Researcher: The target is a putative glycerol-3-phosphate dehydrogenase [NAD(P)+] from Lachnospiraceae.

Target sequence: MAKTAVIGAGSWGTALSLVLHTNGNDVTVWSIVEQEVQMLREKHEHVDKLPGVKLPEDITFTTDLKEAIEGKDYLILAVPSVFTRSTAKSMAPFVKKGQVIVCVAKGIEENTLMTLSDIVEQEIPAADVAVMCGPSHCRGSWNRTPDHSRCGCKKEVCG

Starting minibinder sequence: ETEREKMLKMIKRFIKILKKSDPSVAAIIFLVAAFMYAIERGFEDFDDDEIRAIIRQLKESNGKASITIEDNGKTYHFELRLR

The predicted pose of the binder on its target:
Amino acid sequence: MAKTAVIGAGSWGTALSLVLHTNGNDVTVWSIVEQEVQMLREKHEHVDKLPGVKLPEDITFTTDLKEAIEGKDYLILAVPSVFTRSTAKSMAPFVKKGQVIVCVAKGIEENTLMTLSDIVEQEIPAADVAVMCGPSHCRGSWNRTPDHSRCGCKKEVCG
Amino acid sequence: ETEREKMLKMIKRFIKILKKSDPSVAAIIFLVAAFMYAIERGFEDFDDDEIRAIIRQLKESNGKASITIEDNGKTYHFELRLR
């Protein structure tokens, strides 16, 4: 069991919070939008971003960044990529040595997550920073097998 | 099928697979990011064996993993680095 903070309550942050909690972790979700936090607390559902999904009552929702960050093992930065620097600047006063910041982003461009991690390292030098991103499929040459011959991908992707 | 419906299906699949795999927080975050990326690109064909292989790679790499994928002339780099 780890203590986690999800920084950003969009569709992706909300989905991540549910998966983390269901797997036995402590979850706090931060949003800058007071109305969004109020909705999550009252309805246990993100009616706009993840309608029809009930959220566990013991997930904490807050607009207080200090409350979200203090005492946590992992801080998952799940805001839109354009807000990465401003959000990191706001987080910096509350982050302590030993906390791990995990950078994720919706709408990934080539090498974008490496650039975002550099930004976070610049703004929050006390933290250990990790970059998290999923794989993609090669279109146009795709076959249904997982070996290195599928879609013409490099051996490392297939293997 | 809407993006929200695809996300709900993804959540249910993750819950099932992750319970059997006993993954770290890092692995959970990586898998959720991978499916969000795939949904945004219109890929719906991840199979469970690909997901399990990524989980194994993360466990074996002591929290460090990187994958590079080329798609239509674009290169996508995926990295997990924890201490």

Modeller: All structures and binding outcomes here are computed predictions, not experimental measurements.

Researcher: What happens with isoleucine in place of Thr68 and histidine in place of Phe78, on the binder's first and second strands?

Modeller: The starting design has no reliable placement on the target, so its contacts are unknown. Predicted affinity falls. The new placement is also uncertain and offers no explanation. The starting design stays as the parent, the best so far.

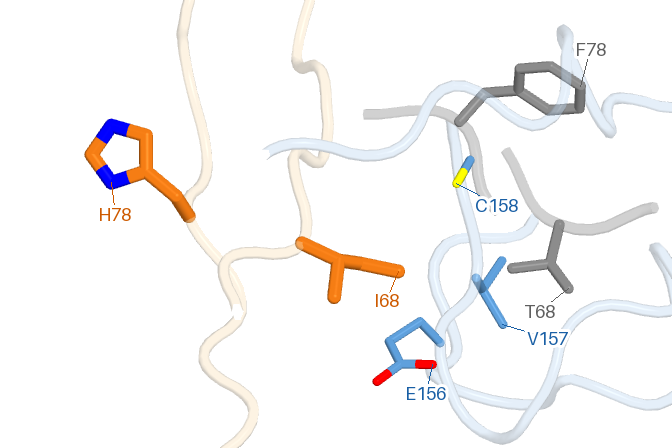
Isoleucine in place of Thr68 and histidine in place of Phe78, with the old binder overlaid on the new pose, old side chains gray, new ones orange, and target Glu156, Val157 and Cys158 blue. Each close-up shows one of several predicted models, with close polar atoms joined by dashes; the text goes by what most predictions agree on, which may be fewer bonds.

Researcher: And phenylalanine in place of Ile28 in the second helix, with glutamine in place of Glu70 on the first strand?

Modeller: Neither original residue has dependable contacts. This pair is expected to hurt and is dropped. The binder still finds no clear position, leaving the cause open.

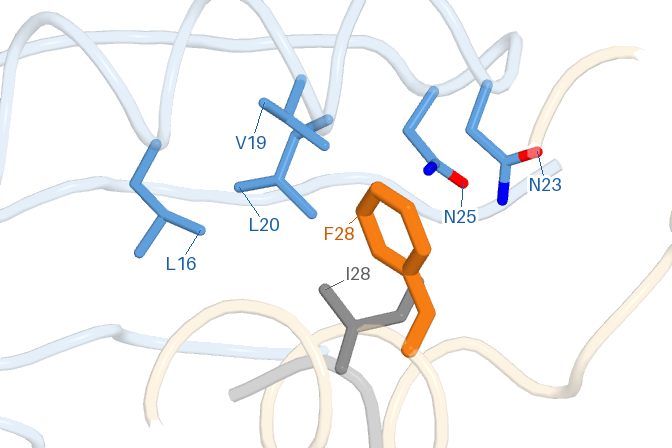
Phenylalanine in place of Ile28, with target Leu16, Val19, Leu20 and Asn23.

Researcher: What about methionine in place of Phe14 in the first helix and aspartate in place of Glu79 on the second strand?

Modeller: The old contacts are again uncertain. The edits are predicted to be tolerated without real gain, so the parent stays. Binder Asp79 forms a salt bridge with target Arg139, while Met14 has no lasting partner.

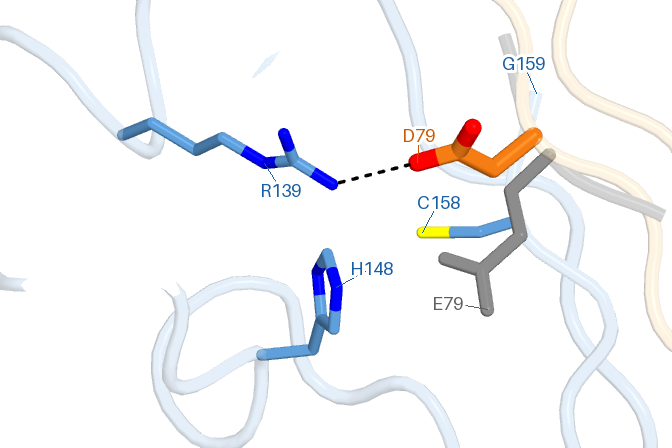
Aspartate in place of Glu79, old binder overlaid, with target Arg139, His148 and Cys158.

Researcher: Suppose the first strand takes lysine in place of Glu70 and glutamate in place of Asp71.

Modeller: Their partners in the parent cannot be assigned. Predicted affinity is about unchanged, and the edits are not kept. Neither new side chain consistently reaches the target, which may be why even a charge reversal matters little.

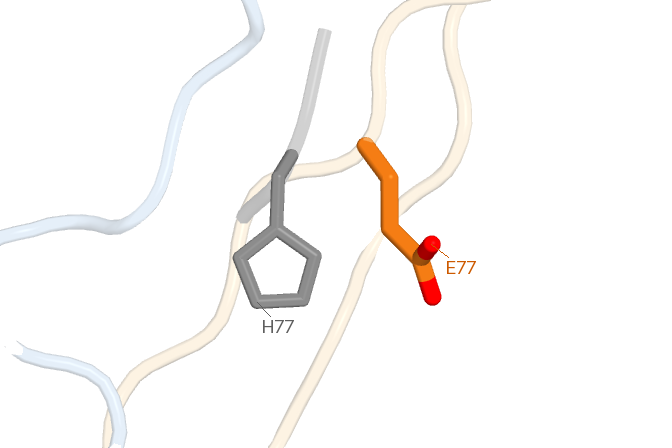
Glutamate in place of His77, with no target residue close enough to draw.

Researcher: To put these in their proper order, the design with asparagine in place of Met36 in the second helix and glutamate in place of His77 on the second strand comes before that first-strand pair. How does it fare?

Modeller: Its parent is the same, with the same unknown contacts. It is a poorer predicted binder and is discarded. Its own placement is too doubtful to suggest why.

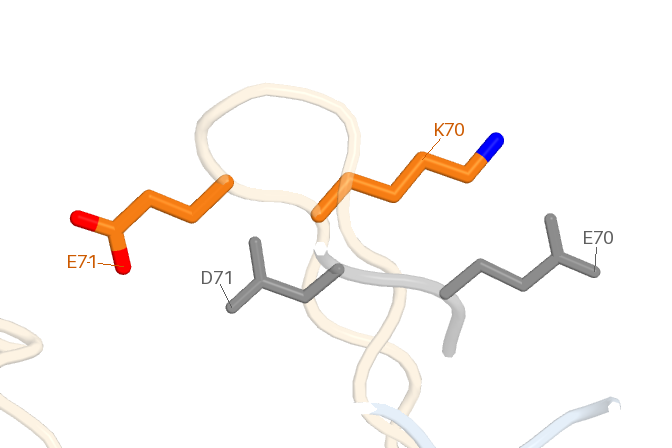
Lysine in place of Glu70 and glutamate in place of Asp71, old binder overlaid, with no target residue close enough to draw.

Researcher: How about methionine in place of both Leu80 and Leu82, on the second strand?

Modeller: Neither leucine has a trustworthy position against the target. Predicted affinity rises, and this design becomes the parent. Binder Met80 rests against target Val102 and Met132, and binder Met82 against target Ala130. Flexible, unbranched side chains may fit this hydrophobic sheet better, though their contributions cannot be separated.

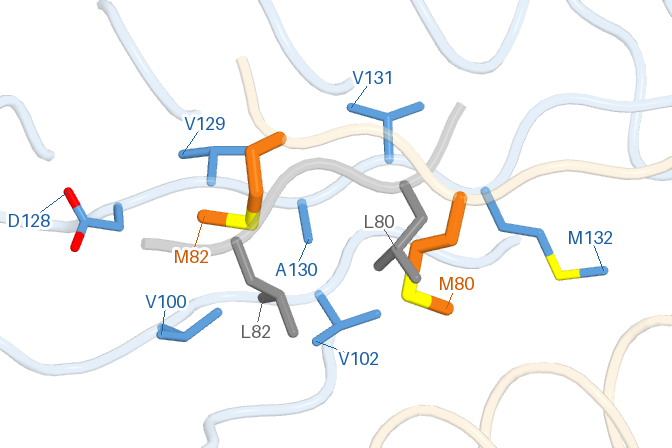
Methionine in place of Leu80 and Leu82, with target Val102, Ala130 and Met132.

Researcher: What follows from leucine in place of Pro23 in a loop and glutamate in place of Arg41 in the second helix?

Modeller: Binder Pro23 lies against target Asn23 and hydrogen-bonds to it through the backbone, while Arg41 has no stable contact. Predicted affinity is much higher, so both edits carry forward. Binder Leu23 only grazes target Asn23, and binder Glu41 forms a salt bridge with target Lys106. The binder shifts, bringing its Ile15 and Leu18 onto target Val19. Either the charge pairing or the reseated helix could contribute.

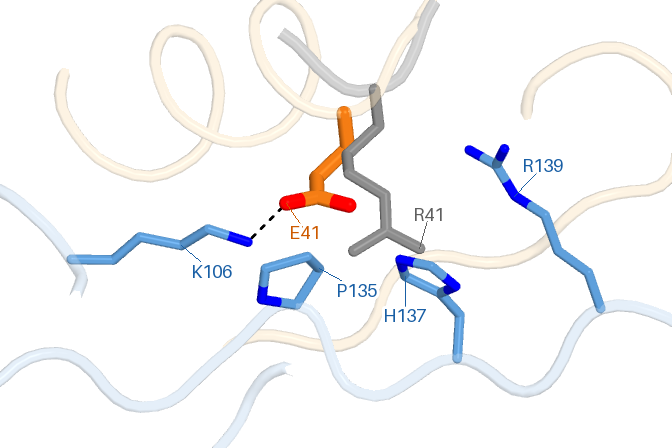
Glutamate in place of Arg41, old binder overlaid, with target Lys106, Pro135 and His137.

Researcher: And threonine in place of Ala38 in the second helix, with glutamate in place of Lys74 on the second strand?

Modeller: Neither old residue steadily engages the target. The pair is predicted to be advantageous and joins the parent. Binder Thr38 remains unengaged, but Glu74 touches and hydrogen-bonds to target His137, and binder Thr75 gains a backbone bond with target Cys138. Securing that loop plausibly helps. The salt bridge from binder Glu41 disappears, suggesting it is dispensable.

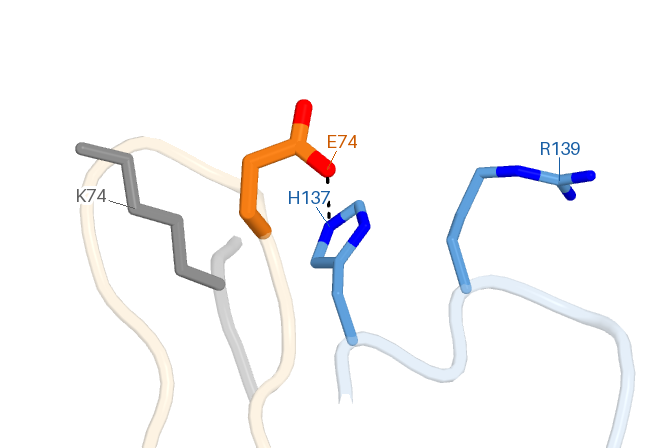
Glutamate in place of Lys74, with target His137 and Arg139.

Researcher: What of isoleucine in place of Phe35 in the second helix and tyrosine in place of Gly42 in the following loop?

Modeller: Binder Phe35 brushes target Trp12, and Gly42 has no regular partner. Predicted affinity is lower, so the parent stands. Binder Tyr42 reaches target Pro135, but Ile35 holds no contact, and binder Met36 leaves target Val104 and Ala105. That lost packing may outweigh the gain.

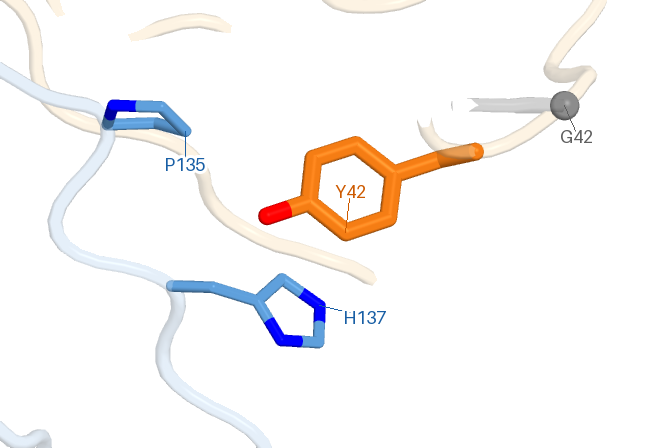
Tyrosine in place of Gly42, with target Pro135 and His137.

Researcher: Consider alanine in place of Leu18 in the first helix and threonine in place of Ile29 in the second.

Modeller: Binder Leu18 meets target Val19 and makes a backbone bond to Asn23, while binder Ile29 sits on target Ile76 and Val102. Predicted affinity falls sharply, and both edits are dropped. The binder shifts, its Ala18 scarcely reaching those partners and its Thr29 lying among target Leu16, Ile76 and Val102. Lost bulk and a hydroxyl in oily surroundings are both plausible costs.

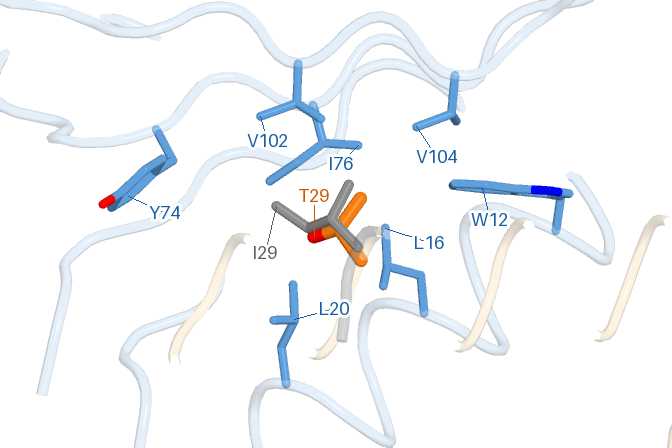
Threonine in place of Ile29, with target Leu16, Ile76 and Val102.

Researcher: What if the second helix has valine in place of Ile29 and tryptophan in place of Phe35?

Modeller: The originals cover target Ile76 and Val102 and skim Trp12, respectively. This is expected to hurt, leaving the parent unchanged. Binder Val29 keeps those partners and adds target Leu16, but binder Val32 loses Leu16 and Trp35 finds no steady contact. The helix may fit less snugly.

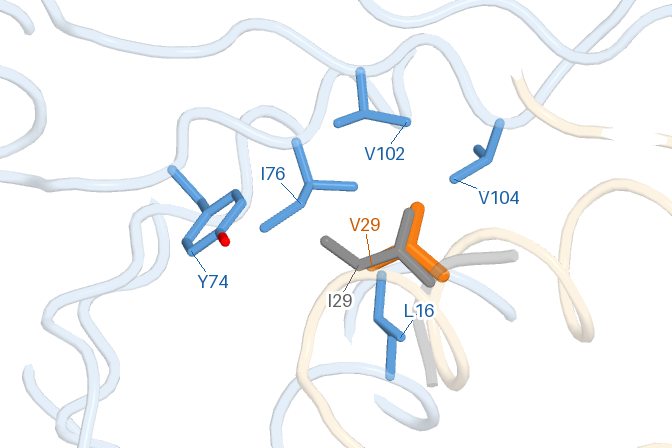
Valine in place of Ile29, with target Leu16, Ile76 and Val102.

Researcher: In the same helix, how do asparagine in place of Val32 and aspartate in place of Glu41 fare?

Modeller: Binder Val32 nestles against target Trp12 and Leu16, while Glu41 has no firm partner. The design is a far poorer predicted binder and is set aside. Binder Asn32 retains only target Leu16, Asp41 stays unengaged, and the pose moves. An amide probably suits this nonpolar patch badly, although that edit is not isolated.

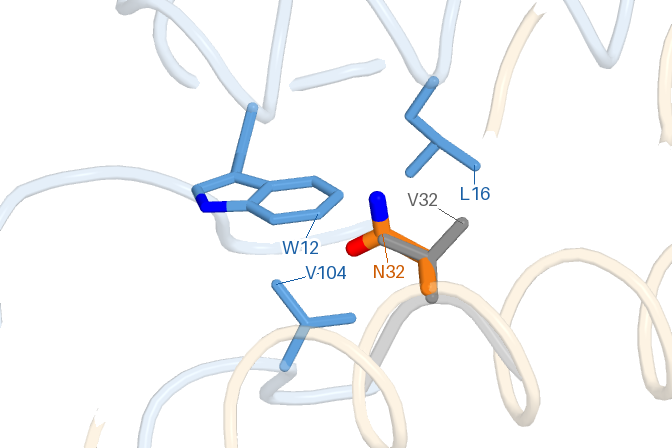
Asparagine in place of Val32, with target Trp12, Leu16 and Val104.

Researcher: And in the first helix, leucine in place of Ile15 with glutamine in place of Leu18?

Modeller: Binder Ile15 fits among target Ala15, Leu18, Val19 and Leu50, and binder Leu18 engages target Val19 and Asn23. The edits are predicted to be very damaging and are not kept. Binder Leu15 meets target Thr22 instead, and Gln18 hardly reaches target Asn23. Losing the hydrophobic cluster is the likely cause, whether through altered shape or polarity.

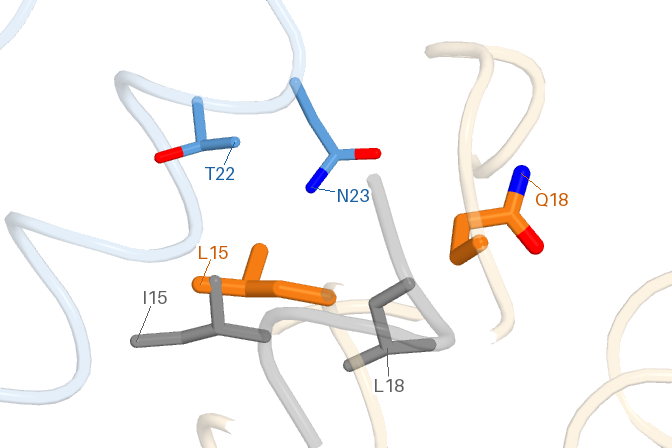
Leucine in place of Ile15 and glutamine in place of Leu18, old binder overlaid, with target Thr22 and Asn23.

Researcher: What about histidine in place of Phe30 and threonine in place of Tyr37, in the second helix?

Modeller: These rings lean on target Met132 and Pro135, respectively. Predicted affinity is far lower, so the parent remains. Both replacements keep those partners, and binder Thr37 adds target Lys106. However, binder Thr75 loses its bond to target Cys138, and binder Phe78 and Met80 lose some packing. The larger rings may brace the strand.

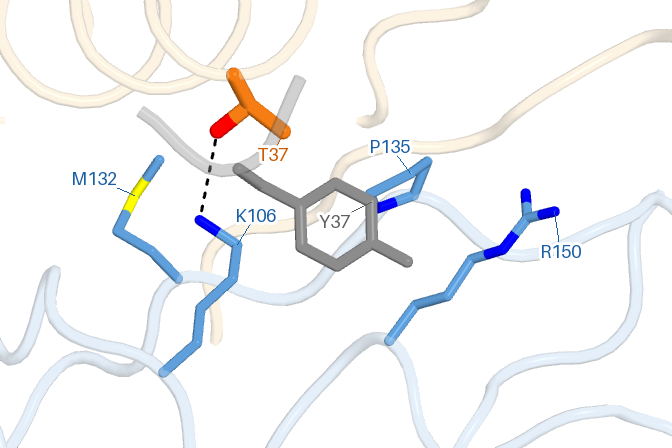
Threonine in place of Tyr37, with target Lys106, Met132 and Pro135.

Researcher: How about phenylalanine in place of Ile39 in the second helix and arginine in place of Glu79 on the second strand?

Modeller: Binder Ile39 touches target Trp12. Binder Glu79 pairs backbones with target Cys133 but sits near the target's similarly charged Glu156. The edits are expected to help and are kept. Binder Arg79 preserves the backbone bond and forms a salt bridge with Glu156, while binder Phe39 only grazes Trp12. Turning repulsion into attraction is a plausible reason, though neither edit appears alone.

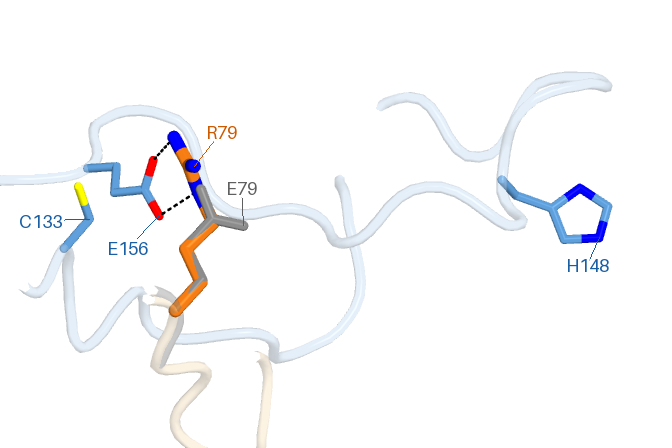
Arginine in place of Glu79, with target Cys133, His148 and Glu156.

Researcher: Which design is best overall?

Modeller: That one, a far better predicted binder than the start. It carries Leu23, Thr38, Phe39, Glu41, Glu74, Arg79, Met80 and Met82: ETEREKMLKMIKRFIKILKKSDLSVAAIIFLVAAFMYTFEEGFEDFDDDEIRAIIRQLKESNGKASITIEDNGETYHFRMRMR

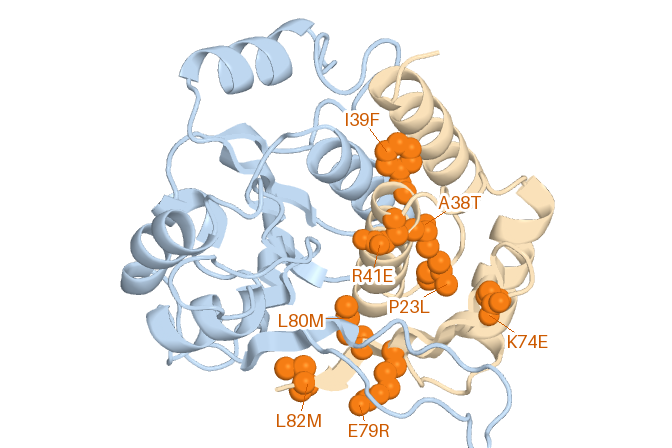
The final complex, with the target pale blue, the binder pale orange and side chains differing from the start as orange spheres.

Researcher: What does this target want from a binder?

Modeller: The predictions favor hydrophobic side chains at binder positions 15, 18, 29 and 32, covering the target helix around Trp12, Leu16 and Val19 and the sheet at Ile76 and Val102. They also favor keeping the binder's aromatic Phe30 and Tyr37 against target Met132 and Pro135.

The binder's second strand pairs its backbone with target Val131, Cys133, Ser136 and Cys138. Along it, the predictions favor methionines at 80 and 82, glutamate at 74 near target His137 and Arg139, and arginine at 79 facing target Glu156. They argue against shrinking the helices' contact residues or making them polar. Since the edits come in pairs, each single-position preference remains an inference.